Interviewer: A tryptophan stands out at this site, one helical turn from a second tryptophan. The target is a nitroreductase/quinone reductase family protein from Nocardia tengchongensis, and the design is a 75-residue minibinder with three helices.

The target sequence is MRFTPFWLNTRAYARILKVVTRLNTWIYVKTDGRRAARWDFFGSFRKDPLPIAVLTTVGRKSGVPRTVAVVYLPLEDDRIAFAASHCGQETLPNWFRNIQRNPDVTVQIAGDKYETRARILEPGSDERTHTWSLLARKNQEFAWMQRWAEREVPVLICELSPARVEGVGIV

The starting binder is MARKLTREEKLAHLDRFLTFQALQLQDVADDDEPDAPANRPDSTFDDVLAYAADTAALEQRQRQMQRFLDELERQ

What kind of evidence is there?

Designer: Every structure and binding effect here is predicted by computation, and none is measured in a laboratory. Each round mutates the template, meaning the best binder so far, and is compared with it.

Interviewer: What does Arg61Met do in the binder's third helix?

Designer: The arginine hydrogen-bonds to the backbone of target Leu8 and rests against Ala14. The mutation is predicted to boost binding and enters the template. Methionine lies against target Ala14 and Leu17, with a backbone hydrogen bond to Tyr13. This largely nonpolar patch probably prefers an uncharged neighbour.

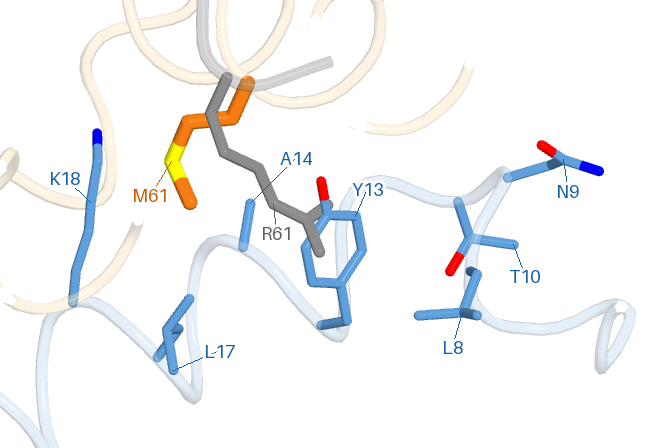
Arg61Met, with the old side chain gray, the new one orange, and target residues including Leu8, Tyr13, Ala14 and Leu17 blue. Here and below, any dashes link polar atoms that lie close in one sampled model; the description keeps to bonds found in a majority of the models.

Interviewer: How about Leu58Glu with Gln64Phe?

Designer: The leucine touches target Ala14, Arg15 and Lys18, while the glutamine skims His86, Cys87 and Gln89. The predicted effect is negative, so the template stays. Glutamate forms salt bridges with target Arg15 and Lys18, and phenylalanine reaches Gly88, Gln89 and Trp148. Hydrogen bonds lost by binder Gln21 and Gln24 may outweigh those gains.

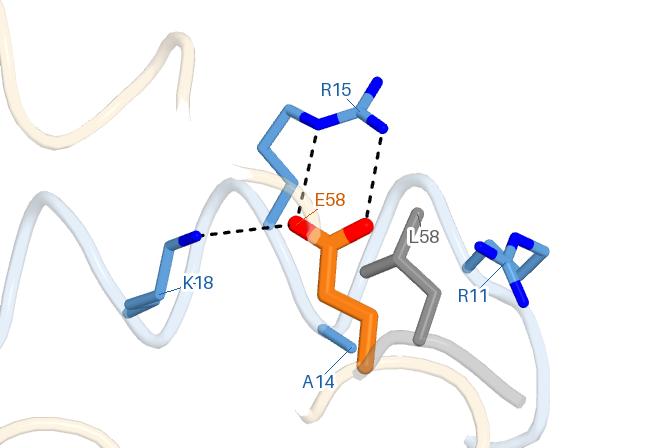
Leu58Glu beside target Ala14, Arg15 and Lys18.

Interviewer: And Arg16Val with Asp30Glu?

Designer: The arginine touches target Leu50 and pairs with Glu141. The aspartate engages the target's Gly59 to Ser62 loop and Arg66. Predicted binding is about the same, and neither is kept. Valine still touches target Glu141 without the salt bridge, and glutamate preserves most of the loop contacts, which may explain the tolerance.

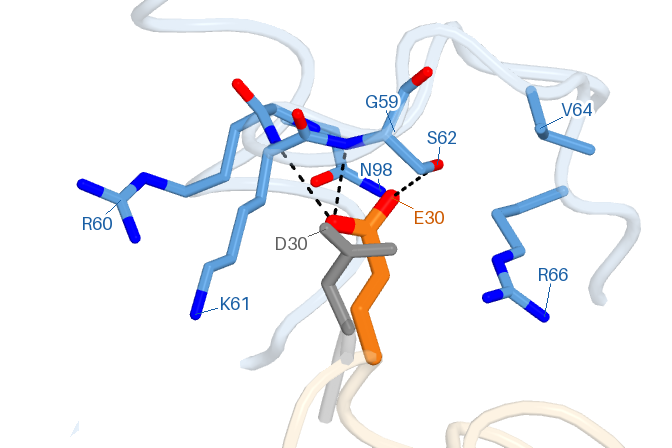
Asp30Glu with target Gly59 to Ser62 and Arg66.

Interviewer: What comes of Leu23Ile and Asp31Trp?

Designer: The leucine sits on target Ile52, Ala69 and Val70, and the aspartate has no consistent partner. The predicted effect is neutral, leaving the template alone. Isoleucine loses target Ile52, while the tryptophan's backbone bonds to Arg66. Small gains and losses may cancel.

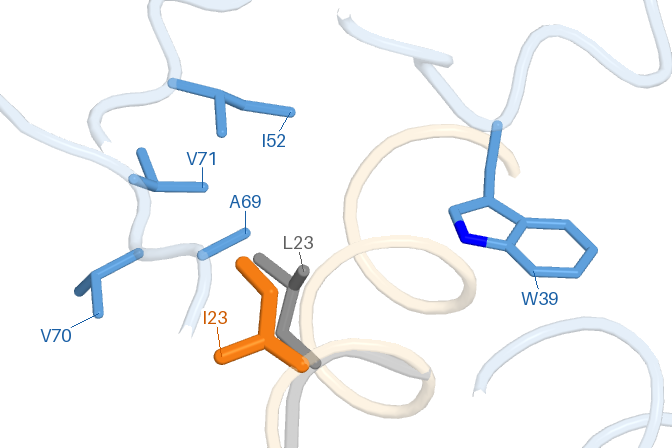
Leu23Ile near target Ile52, Ala69 and Val70.

Interviewer: What if the binder takes Glu71Asp?

Designer: The glutamate lies against target Trp144 and Trp148 and forms a salt bridge with Arg147. This variant is expected to be a weaker binder and is set aside. Aspartate keeps the bridge and hydrogen-bonds to target Trp148, but loses Trp144. Reach seems to matter as well as charge.

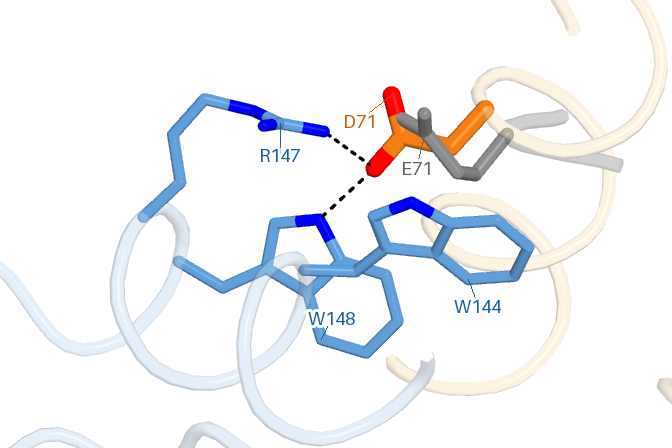
Glu71Asp with target Trp144, Arg147 and Trp148.

Interviewer: And Asp32Gly, in the binder's loop?

Designer: The aspartate forms salt bridges with target Arg60 and Lys61. Binding is predicted to hold steady, and the template is unchanged. Glycine only grazes target Lys61. Those bridges may be worth little, as is common where water competes for the charges.

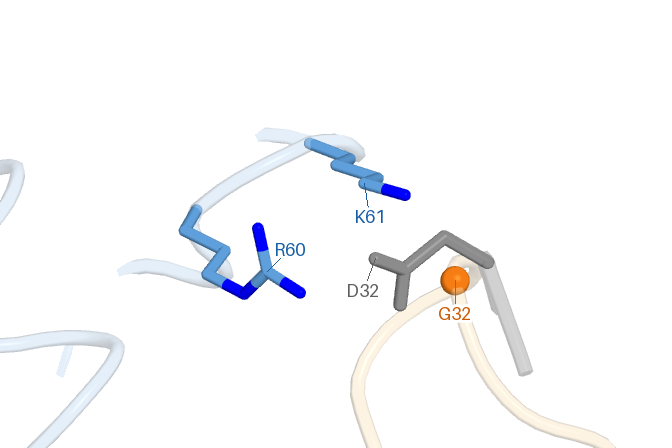
Asp32Gly beside target Arg60 and Lys61.

Interviewer: How does His13Tyr fare in the first helix?

Designer: The histidine contacts target Gln140 and Trp144 and hydrogen-bonds to Glu141. The mutation is predicted to diminish binding, so histidine stays. Tyrosine bonds to target Gln140 but gives up the other two partners, perhaps because its longer side chain fits poorly between them.

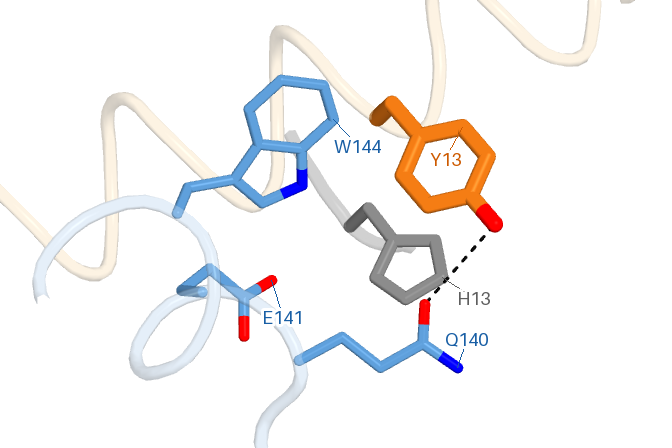
His13Tyr with target Gln140, Glu141 and Trp144.

Interviewer: What about Ala22Leu with Met61Ala?

Designer: Binder Ala22 touches target Leu17, Thr21 and Trp39, and the methionine rests on Ala14 and Leu17. An about equally strong binder is expected, and neither is carried forward. Leucine reaches target Val20, Trp39 and Phe41, while the new alanine only brushes Tyr13 and Leu17. Added packing at one position might offset its loss at the other.

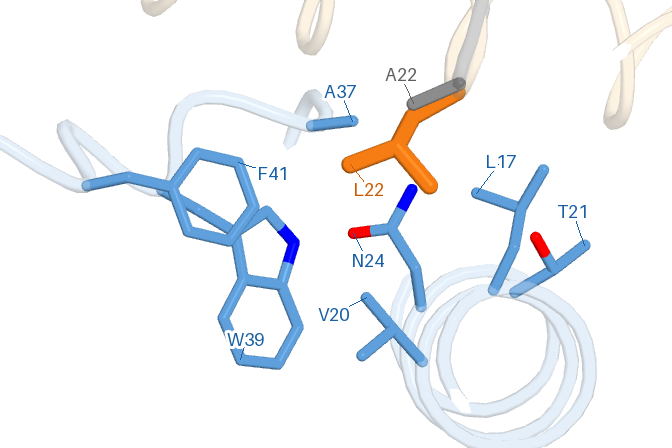
Ala22Leu among target Leu17, Val20, Thr21, Trp39 and Phe41.

Interviewer: And Asp15Ala on its own?

Designer: The aspartate hydrogen-bonds to target Ser44 and the backbone of Phe41 and Phe42, but sits near the negative Asp40. The predicted effect is neutral, so the template stands. Alanine retains only a contact with target Phe42. Relief from repulsion plausibly balances the lost bonds.

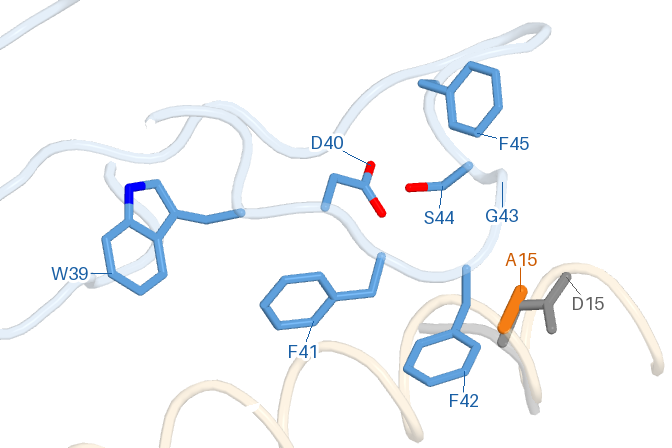
Asp15Ala beside target Asp40, Phe41, Phe42 and Ser44.

Interviewer: What happens with Glu33Asp and Met65Phe?

Designer: The glutamate has no lasting contact, and the methionine lies against target Leu8 and Tyr13. The pair is predicted to boost binding, and both join the template. Aspartate is likewise unengaged, and phenylalanine keeps the methionine's partners. The binder shifts, bringing its Leu18 onto target Ile16 and Val20. An aromatic ring may suit target Tyr13, though this round cannot separate the two mutations.

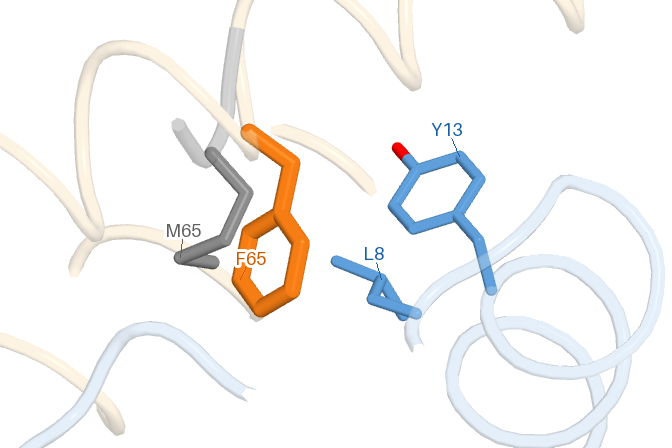
Met65Phe with target Leu8 and Tyr13.

Interviewer: How do Asp27Thr and Met61Trp compare with that template?

Designer: The aspartate nestles against target Val68, Asn94 and Trp95, hydrogen-bonding to the backbone of the latter two. The methionine now touches target Tyr13. A far weaker binder is expected, and both are dropped. Threonine keeps only its own backbone's bond to target Asn94, and tryptophan makes just glancing contacts. Losing the carboxylate's hydrogen bonds is a likely cause, but the tryptophan's bulk could contribute.

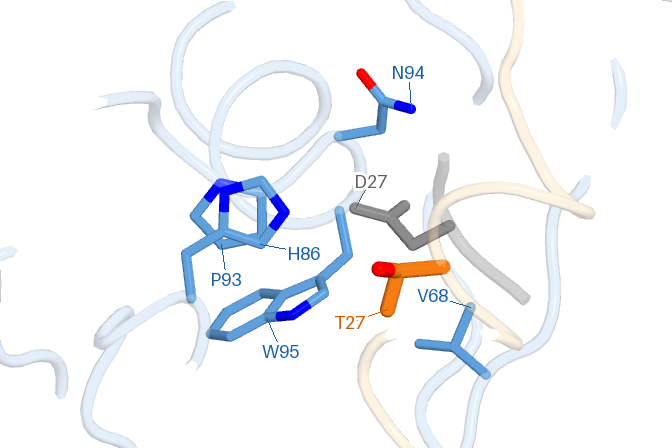
Asp27Thr near target Val68, Asn94 and Trp95.

Interviewer: And Leu58Gln with Gln66Trp?

Designer: The leucine rests on target Thr10 and Tyr13, while binder Gln66 hardly reaches target Thr4 and Leu8. The predicted effect is negative, so neither is kept. Tryptophan settles on target Leu8, but the new glutamine only skims Ala14. Both substitutes tried at binder position 58 are polar, hinting that leucine's nonpolar surface matters, though neither comes alone.

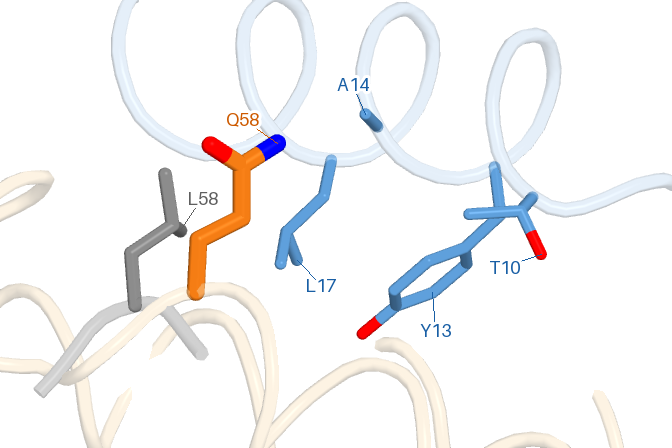
Leu58Gln with target Thr10, Tyr13 and Ala14.

Interviewer: What does Leu18Trp do?

Designer: The leucine contacts target Ile16 and Val20. Predicted binding is essentially unchanged, and leucine stays. Tryptophan keeps both partners and adds target Tyr13 and Leu17. The contacts do not explain why this brings no benefit.

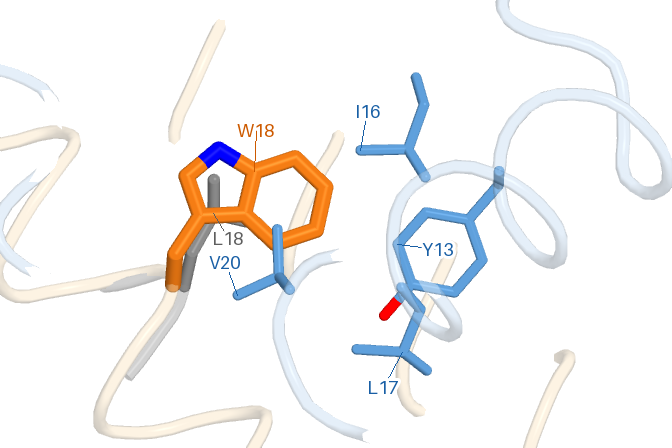
Leu18Trp beside target Tyr13, Ile16, Leu17 and Val20.

Interviewer: How about Asp27Asn with Phe65Ala?

Designer: The aspartate holds the backbone of target Asn94 and Trp95, and the phenylalanine meets Leu8 and Tyr13. The pair is predicted to diminish binding sharply and is discarded. Asparagine loses those side-chain hydrogen bonds despite its similar shape, and alanine loses target Leu8. That backbone may need a carboxylate, although the missing ring could also be costly.

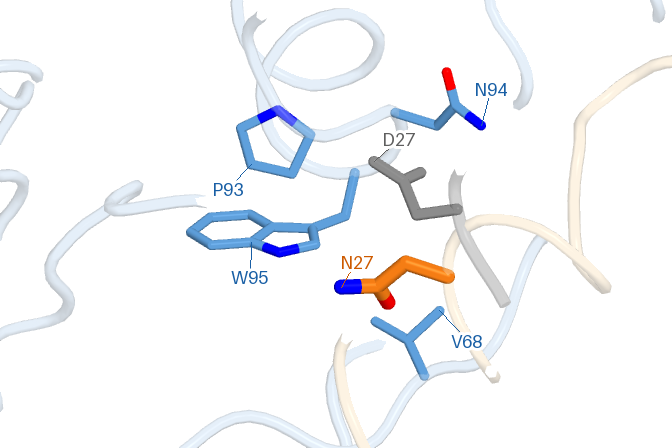
Asp27Asn with target Val68, Pro93, Asn94 and Trp95.

Interviewer: And Phe17Met with Leu25Gln?

Designer: The phenylalanine fits against target Cys87, Met145 and Trp148, while the leucine has no regular partner. The predicted effect is strongly negative, so the template holds. Methionine touches target Trp144 instead, and glutamine meets Thr21. Vacating the ring's hydrophobic niche probably hurts, though the mutations are not isolated.

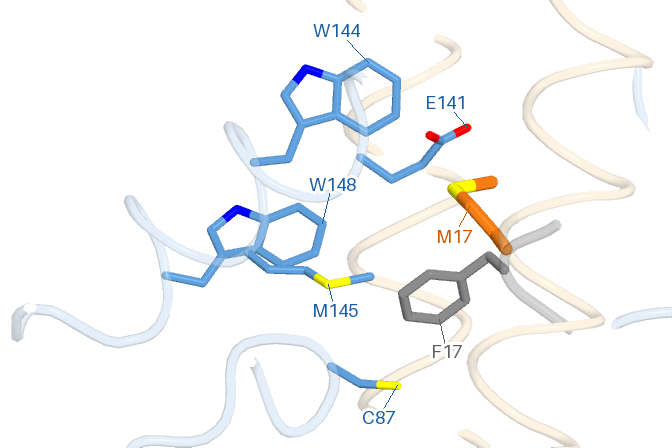
Phe17Met among target Cys87, Trp144, Met145 and Trp148.

Interviewer: What follows from Val28Trp and Gln75Met?

Designer: The valine grazes target Asn94, and the glutamine leans on Trp144. This is expected to be a weaker binder and is not adopted. Both new residues keep the old contacts, which offers no explanation. Elsewhere, binder Leu18 and Ala22 lose their packing, which may contribute.

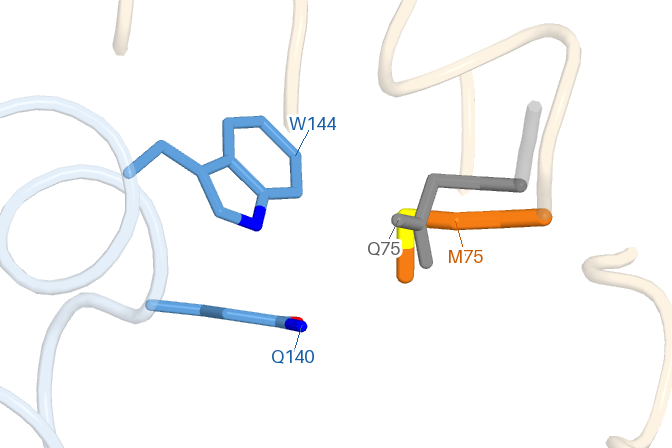
Gln75Met beside target Gln140 and Trp144.

Interviewer: What about Asp15Ala together with Leu18Ala?

Designer: The aspartate bonds to target Phe42 and Ser44 near Asp40, and the leucine covers Ile16 and Val20. The predicted effect is neutral, and the template remains. Binder Ala15 touches target Phe42, while binder Ala18 scarcely reaches target Val20 and Phe42. In line with the earlier single mutations, neither side chain appears essential.

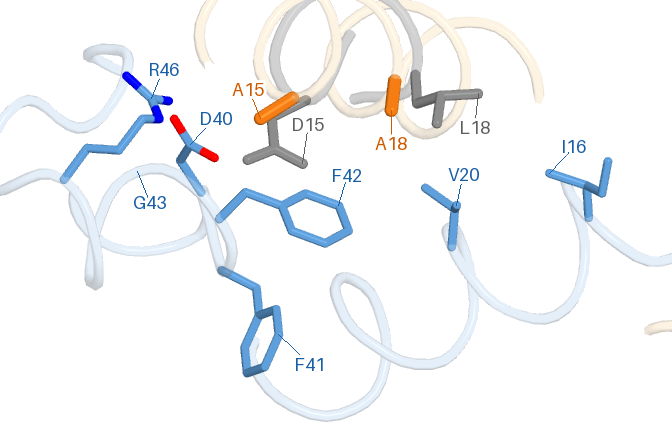
Asp15Ala and Leu18Ala with target Ile16, Val20, Asp40 and Phe42.

Interviewer: And Asp31Ser with Asp33Glu?

Designer: In this template, binder Asp31 engages target Gly59 to Ser62 and Arg66, while binder Asp33 has no stable contact. The predicted effect is positive, and both are kept. Serine makes little contact, but glutamate forms a salt bridge with target Lys61. Binder Asp30 gains one with target Arg66, and binder Asp32 occupies the target loop. The acids may be better arranged, though neither mutation can take sole credit.

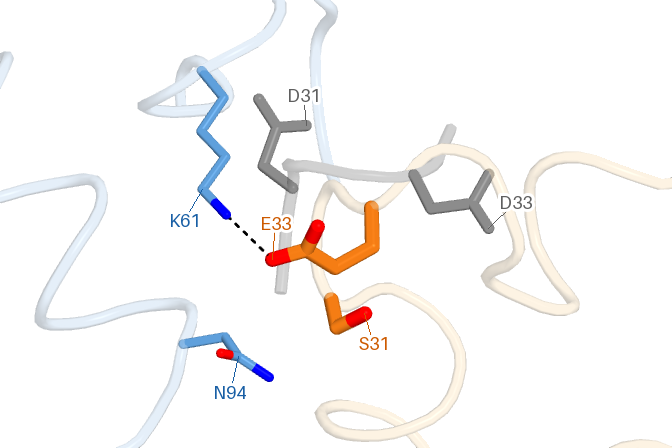
Asp31Ser and Asp33Glu near target Lys61 and Asn94, with the old binder laid onto the new pose.

Interviewer: Which design comes out best overall?

Designer: That one, which is expected to be a far stronger binder than the start, with a confidently predicted interface. It carries Asp31Ser, Arg61Met and Met65Phe, with position 33 back to glutamate.

Its sequence is MARKLTREEKLAHLDRFLTFQALQLQDVADSDEPDAPANRPDSTFDDVLAYAADTAALEQMQRQFQRFLDELERQ

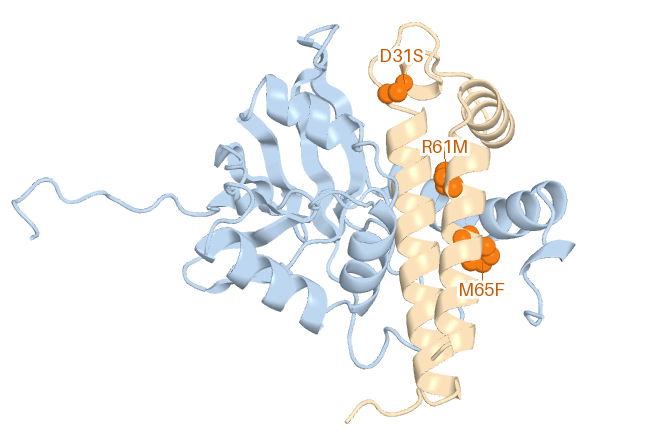
The whole final complex, with the target pale blue, the binder pale orange, and side chains that differ from the start as orange spheres.

Interviewer: So what does this target want from a binder?

Designer: The predictions favor a first helix with aromatic Phe17 against target Met145 and Trp148, and Asp27 offering a carboxylate to the backbone of target Asn94 and Trp95. The largest predicted losses involve these positions, always in paired mutations. Single mutations support binder His13 beside target Glu141, binder Glu71 spanning target Trp144 and Arg147, and methionine over arginine at binder position 61.

Paired mutations also suggest nonpolar Leu58 and Phe65 around target Tyr13, and an acidic binder loop facing target Lys61 and Arg66. Binder positions 15 and 18 look tolerant. The predictions argue against shortening binder Glu71, enlarging His13, neutralizing Asp27 or removing the Phe17 ring, and against assuming that a bulkier side chain helps just because it touches more of the target.